A tryptophan in a surface loop marked the site on the target, the bacterial tRNA (N6-threonylcarbamoyladenosine(37)-N6)-methyltransferase TrmO. Across it lay a helical minibinder of 82 residues. All structures and outcomes here were computed, and none was tested experimentally.

Target sequence: MEAYQMVQTKTVTKPIVINPIGVVQASDEQGNYCIEVFPEYREALMQLEAFSHVMIFWWADKHDNDKDRGLLSTELPYAPGVKAGVFACRSEYRPNPVGITTMPIMAIDHAQGIITLPWIDAFDGTPVIDLKPYMPSSDRIRDVKVADWISDWPLWMEEAGAYFASHQTDFGC

Starting binder: MFKKVAKEFEETVKKASDPKELEKAMKDFQKKYKERFKHHYSMLTLLMALYIFDLMDKNPDLSEKDRKKLFRGLRVFHEGFQ

Folding the sequences together gives this model.
């Protein structure tokens, strides 16, 4: 009796409720993305403009269903023959479809609750569930090791464009 | 692998002469990768965005028309995974 109860009760036993704090807005004519922060949360933006970059936590609501949330492993299209658990990649198909984007802040309109960014890899209308400033003391790690199948990928976001520079990139020609 | 995708993106945008042609061409290009990346599309589209931003930064003399073509192409590519 006691052994069965001990196995059953070691962890958190109730679901966690997460409320959206804003929504992604794509702008097709200007090329920028925006996050509209709902009126009740706009005070939380205070001082965010003192940081150059923000981490955006969004909810991939199109995958918030039993089938997609049940996926625990996936084949990696960038590494043929490799299958990884979803916690070892960035797939939106996972138990809690939380996505993360780190991007520079172009502007904050505090009155309207609008954060302007050059990109967010969530679709128009995607719920945003949290924002955090990028903080180097917490978020930057020197001399990281990554999986072998991405060992030649850029180590810095600023270098990612150069990863594709092996091809002629003169767009105007 | 991403190198080939980025080159094909650039060629696709370059060939299009108007917004409707661009949209069709980008949708056709994106379809090549839709099944392969369906579970990993946000990483693919992020890397493409970073490539395009680097391209613009290294080519400051690009016309506004060409810059808008790149952004529109990127958005169509991204939204096609929806």
């Amino acid at each position: 009796m006691e052994a069965y109860q001990m196995v059953q009760t070691k962890t958190v036993t109730k679901p966690i409720v997460i409320n959206p704090i804003g929504v992604v807005q794509a702008s097709d004519e200007q090329g920028n993305y925006c996050i509209e922060v709902f009126p009740e949360y706009r005070e939380a933006l205070m001082q965010l403009e003192a940081f150059s970059h923000v981490m955006i936590f969004w909810w991939a609501d199109k995958h918030d269903n039993d089938k997609d949330r049940g996926l625990l492993s996936t084949e990696l299209p960038y590494a043929p023959g490799v299958k990884a658990g979803v916690f070892a990649c960035r797939s939106e198909y996972r138990p809690n479809p939380v996505g993360i984007t780190t991007m520079p802040i172009m502007a904050i309109d505090h009155a309207q609750g609008i954060i302007t960014l050059p990109w967010i890899d969530a679709f128009d209308g995607t719920p945003v569930i949290d924002l955090k400033p990028y903080m180097p003391s917490s978020d930057r790690i020197r001399d990281v090791k990554v999986a072998d199948w991405i060992s030649d990928w850029p180590l810095w976001m600023e270098e990612a464009g150069a990863y594709f520079a092996s091809h002629q990139t003169d767009f105007g020609c | 692998m991403f190198k080939k995708v980025a080159k094909e993106f650039e060629e696709t945008v370059k060939k299009a002469s108007d917004p409707k042609e661009l949209e069709k061409a980008m949708k056709d290009f994106q379809k090549k990768y839709k099944e392969r990346f369906k579970h990993h599309y946000s990483m693919l589209t992020l890397l493409m965005a970073l490539y395009i931003f680097d391209l613009m930064d290294k080519n400051p003399d690009l016309s506004e028309k060409d810059r808008k073509k790149l952004f529109r192409g990127l958005r169509v590519f991204h939204e096609g995974f929806q």

That tryptophan was target Trp119. Each candidate carried substitutions in the binder and was compared with the parent sequence, the highest-ranking design up to that point.

## Candidate 1

Lys3Arg changed a helix 1 residue touching target Tyr163 and Ser166, while Asp54Ser and Leu74Gln changed contacts with target Gly161 and Trp119, respectively. The candidate ranked far lower. Gln74 still met the tryptophan, but a polar amide probably suited that ring less than leucine did. Binder Tyr41 also lost its contacts.

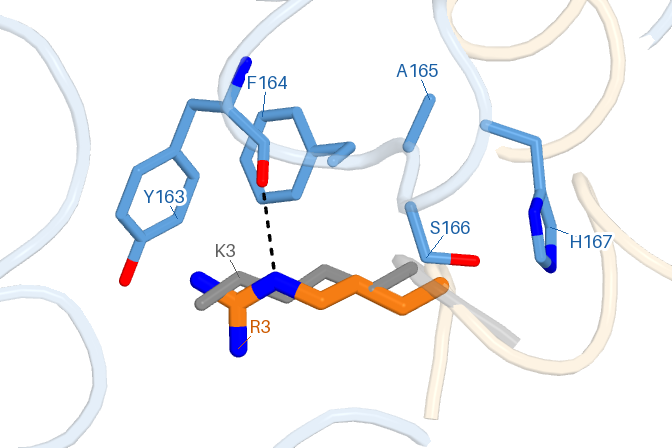
Lys3Arg near target Tyr163, Phe164 and Ser166, with the old side chain gray, the new one orange and target residues blue. Here and below, any dashes link polar atoms that lie close in one sampled model; the discussion ignores those that don't recur across predictions.

## Candidate 2

Tyr41Gln replaced a helix 3 ring that hydrogen-bonded to target His63 and touched Glu92 and Phe123. Ala49Ile and Asp66Leu altered residues against target Trp119 and Phe171, respectively. The predicted effect was strongly negative. Gln41 only grazed the target and Leu66 made no lasting contact. Losing the tyrosine's ring and hydroxyl was a plausible cause.

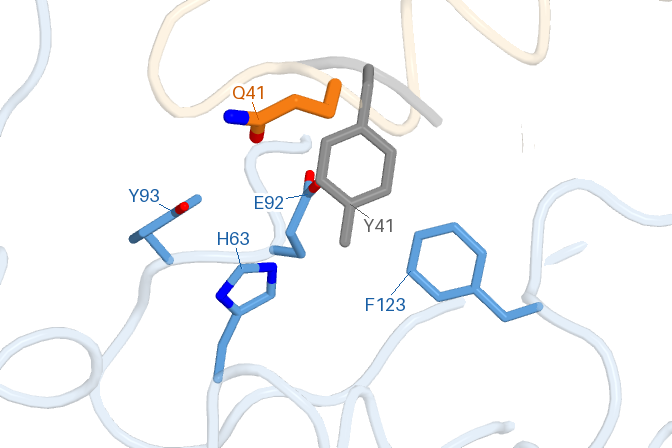
Tyr41Gln beside target His63, Glu92 and Phe123.

## Candidate 3

Phe2Lys removed a ring from target Tyr78, Trp153 and Phe164. His39Ala shortened a loop residue at target Ser91 and Tyr93, and Asp54Glu lengthened one at target Gly161. The rank hardly moved, so the parent sequence stayed. The pose shifted and Lys2 left the aromatic cluster. Ala39 kept the hydrogen bond to Ser91, which used the binder's backbone.

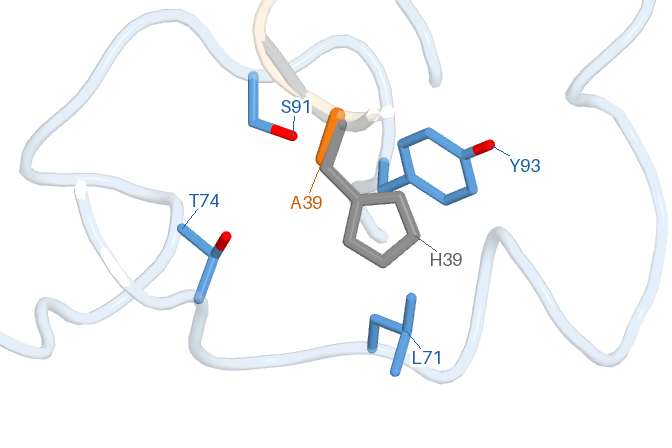
His39Ala near target Ser91 and Tyr93.

## Candidate 4

Glu10Met, Leu47Tyr and Leu50Met changed residues touching, in turn, target Phe171, Phe164, and Met157 with Ala160. This candidate ranked level with the parent sequence and was not kept. Tyr47 added target Trp153 and Ala160, Met50 reached target Met103, and Met10 lost contact. Gains and losses may have cancelled.

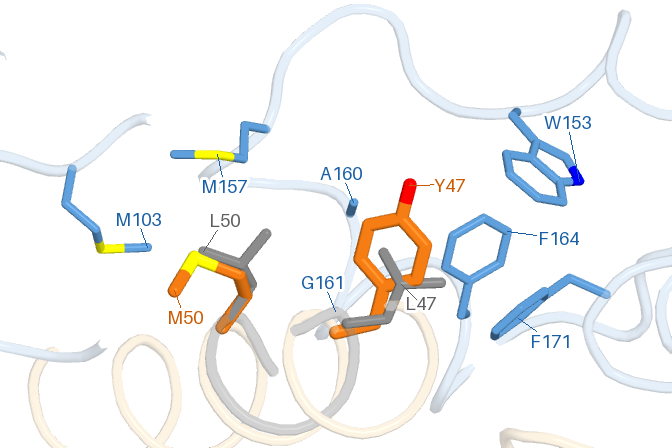
Leu50Met and Leu47Tyr among target Met103, Trp153, Met157 and Phe164.

## Candidate 5

Ala6Ser altered a contact with target Phe164. In helix 4, Glu79Ala replaced a residue grazing target Phe123 and Asp124, and Phe81Ile one resting against Phe123. The candidate underperformed badly in silico. It could not be placed reliably on the target, leaving no contacts to explain why.

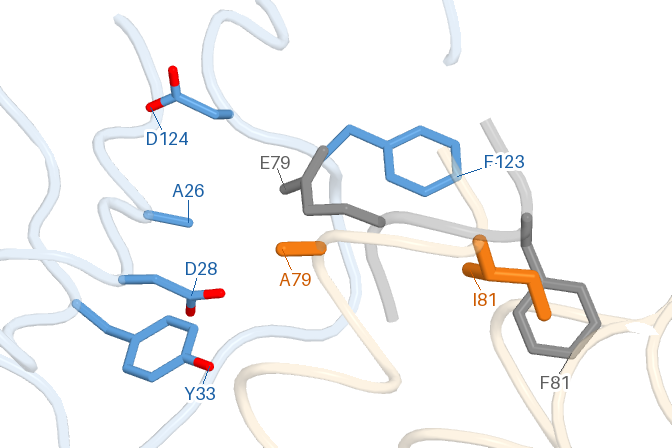
Phe81Ile and Glu79Ala near target Phe123 and Asp124.

## Candidate 6

Glu10Ile changed a contact with target Phe171, and Ala49Phe enlarged one with target Trp119. The predicted effect was neutral, and neither was kept. Ile10 retained its partner. Phe49 spread onto target Met103 and Pro118, but binder Phe53 lost Pro118 and Trp119, suggesting that one ring had merely displaced another.

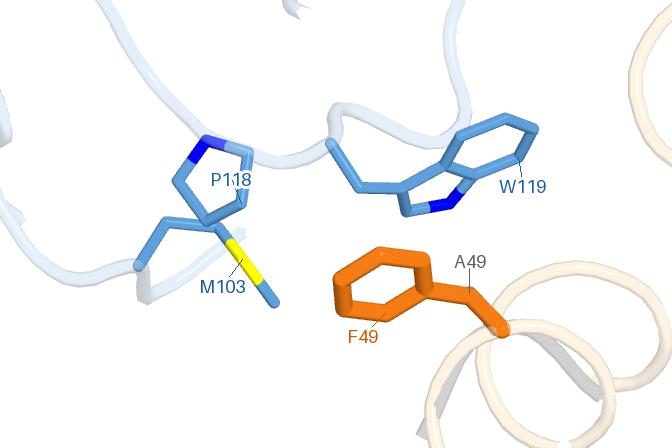
Ala49Phe against target Met103, Pro118 and Trp119.

## Candidate 7

Phe2Tyr added a hydroxyl at the target's aromatic cluster, Phe53Trp enlarged the ring on target Pro118 and Trp119, and Glu79Met changed a marginal contact with target Phe123 and Asp124. Together they ranked far worse. No dependable complex emerged; crowding by the larger rings was only a possibility.

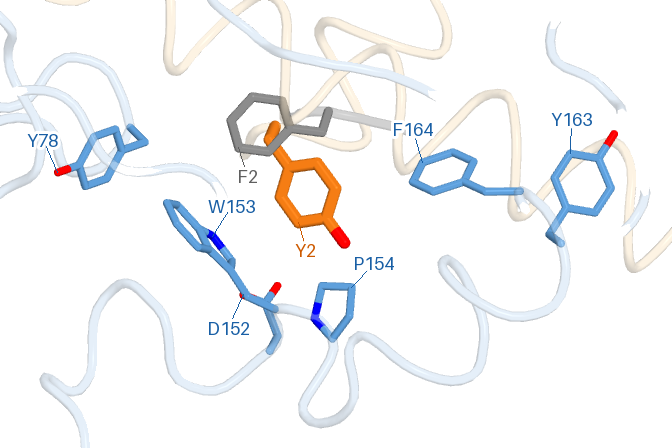
Phe2Tyr near target Tyr78, Trp153 and Phe164.

## Candidate 8

His39Lys changed the loop residue at target Ser91 and Tyr93, and Asp54Tyr replaced the acid against target Gly161. The pair outperformed the parent sequence in silico and was carried forward. Lys39 kept the backbone hydrogen bond and added target Leu71, while Tyr54 covered target Gly161, Ala162 and Ala165. Such small residues leave a flat helix face, which probably suited a ring better than the aspartate, serine or glutamate seen earlier. Neither substitution was tested alone.

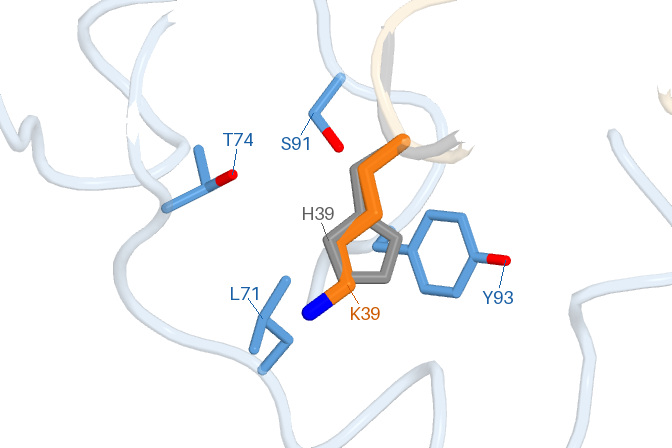
His39Lys beside target Leu71, Ser91 and Tyr93.

## Candidate 9

Arg36Tyr replaced a helix 2 residue hydrogen-bonded to the backbone of target Pro77. Lys39Glu reversed the charge beside target Leu71 and Tyr93, and Ser42Arg enlarged a residue that touched target Trp58 and Asp121 and hydrogen-bonded to Glu92. The candidate ranked much lower. Arg42 formed a salt bridge with Glu92, but Tyr36 left Pro77 and binder Phe2 lost target Tyr78 and Trp153. The bulkier residues may have pushed the binder out of register.

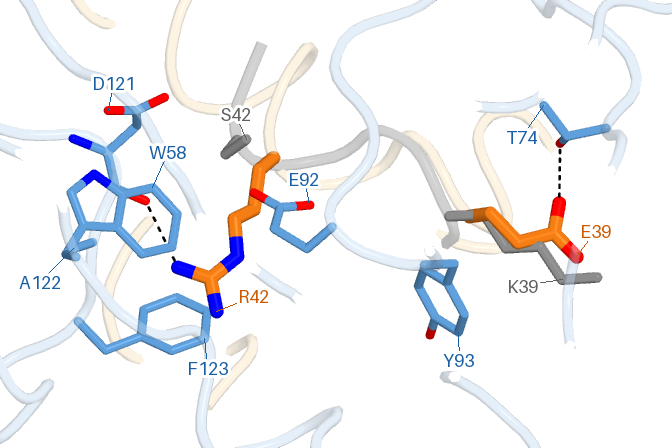
Ser42Arg and Lys39Glu around target Trp58, Thr74, Glu92 and Asp121.

## Candidate 10

Tyr33Phe changed a helix 2 residue without a lasting target contact, and Phe81Trp enlarged one that now only brushed target Phe123. The predicted effect was negative. Trp81 settled against Phe123, while binder Ser42 lost target Trp58 and binder Leu47 lost target Trp153. These scattered changes gave no clear explanation.

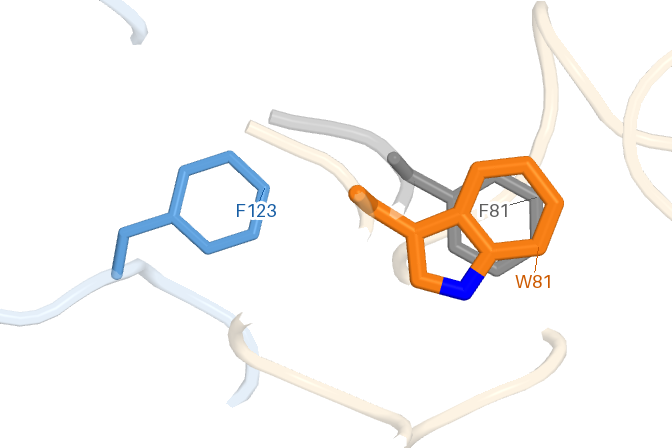
Phe81Trp beside target Phe123.

## Candidate 11

His40Asp replaced a loop residue hydrogen-bonded to target Thr74 and the Glu75 backbone. Leu46Phe and Leu74Met changed contacts with target Asp121 and Trp119, respectively. The result ranked far below the parent sequence. Phe46 touched more of the target and Met74 kept Trp119, but Asp40 lost both hydrogen bonds and sat near target Glu92, where like charges probably repelled.

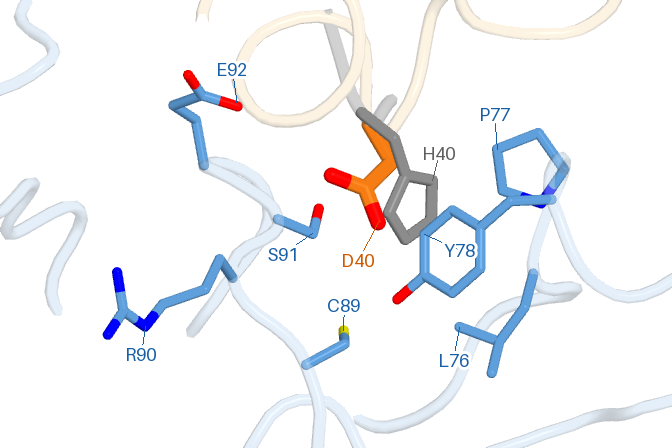
His40Asp near target Pro77, Ser91 and Glu92.

## Candidate 12

Phe2Asp put an acid at the target's aromatic cluster, and Thr45Trp enlarged a helix 3 residue skimming target Trp119 and Asp121. The candidate underperformed severely in silico, and its placement was uncertain. Since lysine had been tolerated at position 2, losing that ring seemed an insufficient explanation; the negative charge or the bulk of Trp45 may have mattered.

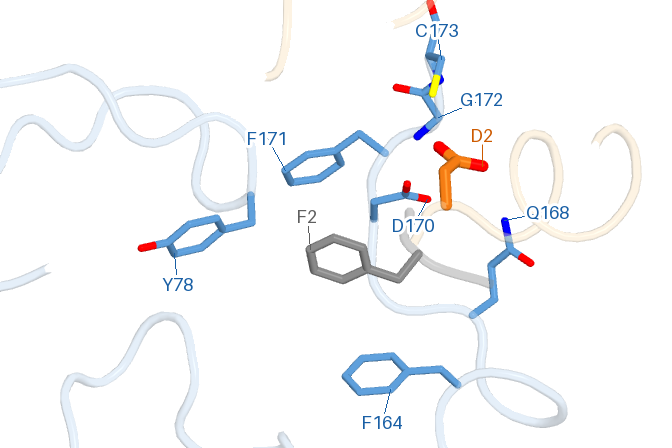
Phe2Asp near target Tyr78, Phe164 and Phe171, with the variant overlaid on the parent sequence's pose.

## Candidate 13

Phe2Leu changed the residue at the aromatic cluster, Phe37Leu one on target Pro77, and Phe71Trp one grazing target Tyr33, Pro118 and Trp119. The predicted effect was heavily negative. Both leucines kept their partners and Trp71 met Trp119, so the local contacts explained little. Elsewhere, binder Arg36 lost its hydrogen bond to Pro77.

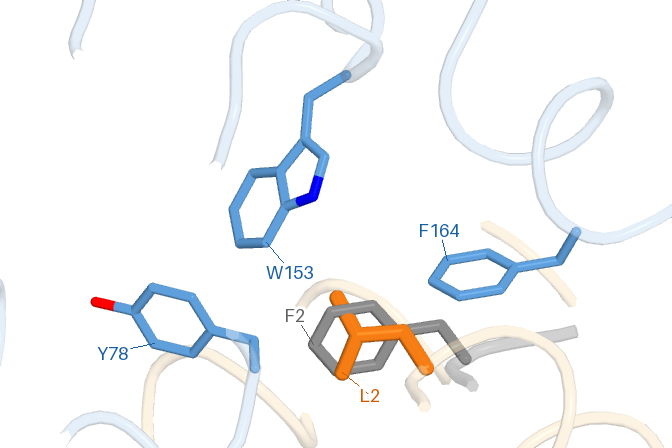
Phe2Leu against target Tyr78, Trp153 and Phe164.

## Candidate 14

Lys3Gln changed a residue lying along target Phe164 and Ser166 to Gln168. Met43Ala shortened a helix 3 side chain touching target Tyr78 and Trp153. This candidate ranked worse. Gln3 made hydrogen bonds to the target backbone, but Ala43 reached nothing, probably leaving a gap beside the aromatic rings.

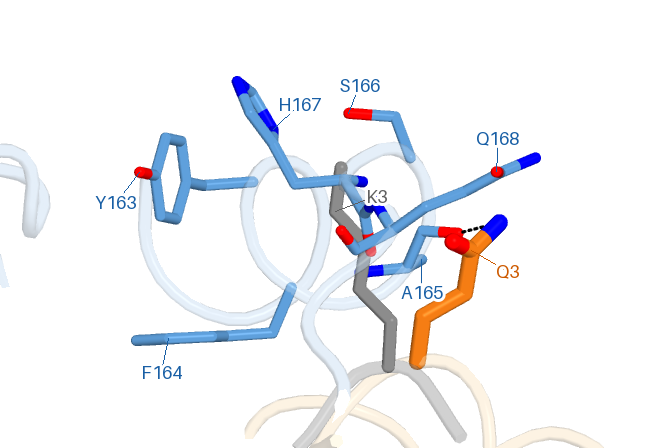
Lys3Gln along target Phe164, Ala165, His167 and Gln168.

## Candidate 15

Phe2Ile changed the aromatic cluster contact, Leu46Thr a residue against target Asp121, and Tyr51Val one against target Ala165. The candidate ranked higher and became the parent sequence. Thr46 hydrogen-bonded to target Trp119 and Asp121, plausibly suiting that partly polar spot better than leucine or phenylalanine. Ile2 kept target Tyr78 and Phe164, and Val51 added Phe164. The credit could not be divided among them.

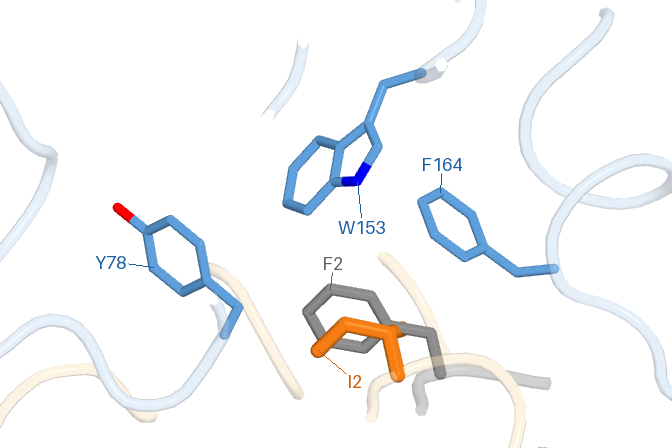
Phe2Ile near target Tyr78, Trp153 and Phe164.

## Candidate 16

Arg36Trp replaced the hydrogen-bond donor at target Pro77, Leu47Ile changed a contact with target Trp153 and Phe164, and Arg72Tyr altered a helix 4 residue with no regular partner. The trio ranked lower. Trp36 and Ile47 preserved the old contacts, leaving the cause unclear, although binder Lys7 lost its hydrogen bond to target Gln168.

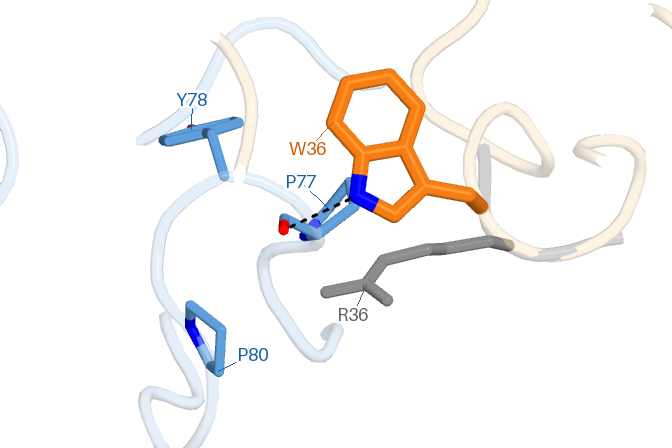
Arg36Trp beside target Pro77, Tyr78 and Pro80.

## Candidate 17

Lys7Glu reversed the charge of a helix 1 residue touching target Ser166 and hydrogen-bonded to Gln168. Arg36Tyr and Leu70Tyr changed contacts with target Pro77 and Phe171, respectively. In silico, the candidate underperformed by a wide margin, with no trustworthy pose. Every aromatic replacement of Arg36 had accompanied a decline, though always alongside other substitutions.

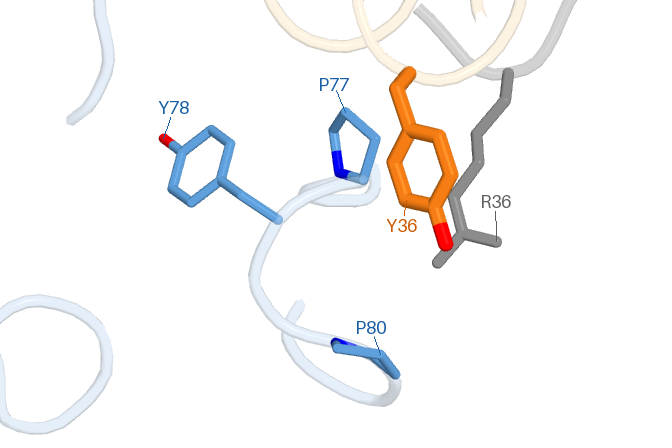
Arg36Tyr near target Pro77, Tyr78 and Pro80, with the variant overlaid on the parent sequence's pose.

## The design and its site

Candidate 15 was the best overall, carrying Phe2Ile, His39Lys, Leu46Thr, Tyr51Val and Asp54Tyr. It ranked far better than the start, with a confidently predicted interface.

Final binder: MIKKVAKEFEETVKKASDPKELEKAMKDFQKKYKERFKKHYSMLTTLMALVIFYLMDKNPDLSEKDRKKLFRGLRVFHEGFQ

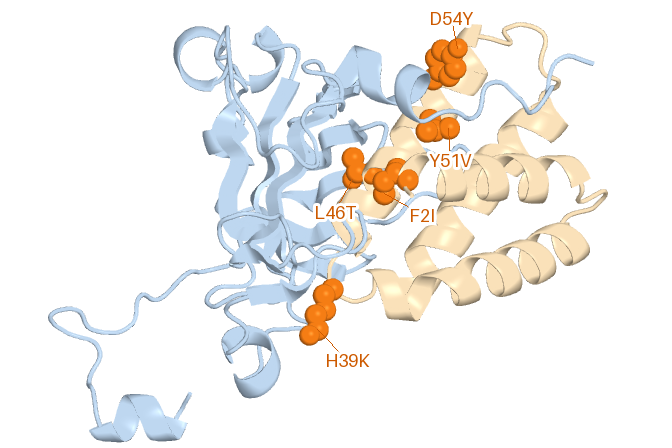
The final complex, with the target pale blue, the binder pale orange and side chains that differ from the start as orange spheres.

The predictions favored a polar core of contacts flanked by nonpolar ones, although no substitution was isolated. In that core, binder His40 hydrogen-bonded to target Thr74 and Glu75, Tyr41 to target His63, and small Ser42 and Thr46 to target Glu92 and Asp121, respectively. Binder Arg36 held the backbone of target Pro77, and Lys39 reached target Leu71.

On the flanks, the predictions favored nonpolar side chains at binder positions 43, 47 and 51 against target Tyr78, Trp153 and Phe164, leucine at 74 against target Trp119, and tyrosine at 54 over the flat face around target Gly161. Position 2 followed no simple rule, with isoleucine in a higher-ranking candidate and leucine in a much lower one.

The changes to avoid, by the same predictions, were an acid at binder position 40 near target Glu92, rings at 36, bulk at 42, 45 or 46, and trimming Tyr41 or Met43. Extra contacts alone often brought no improvement in rank.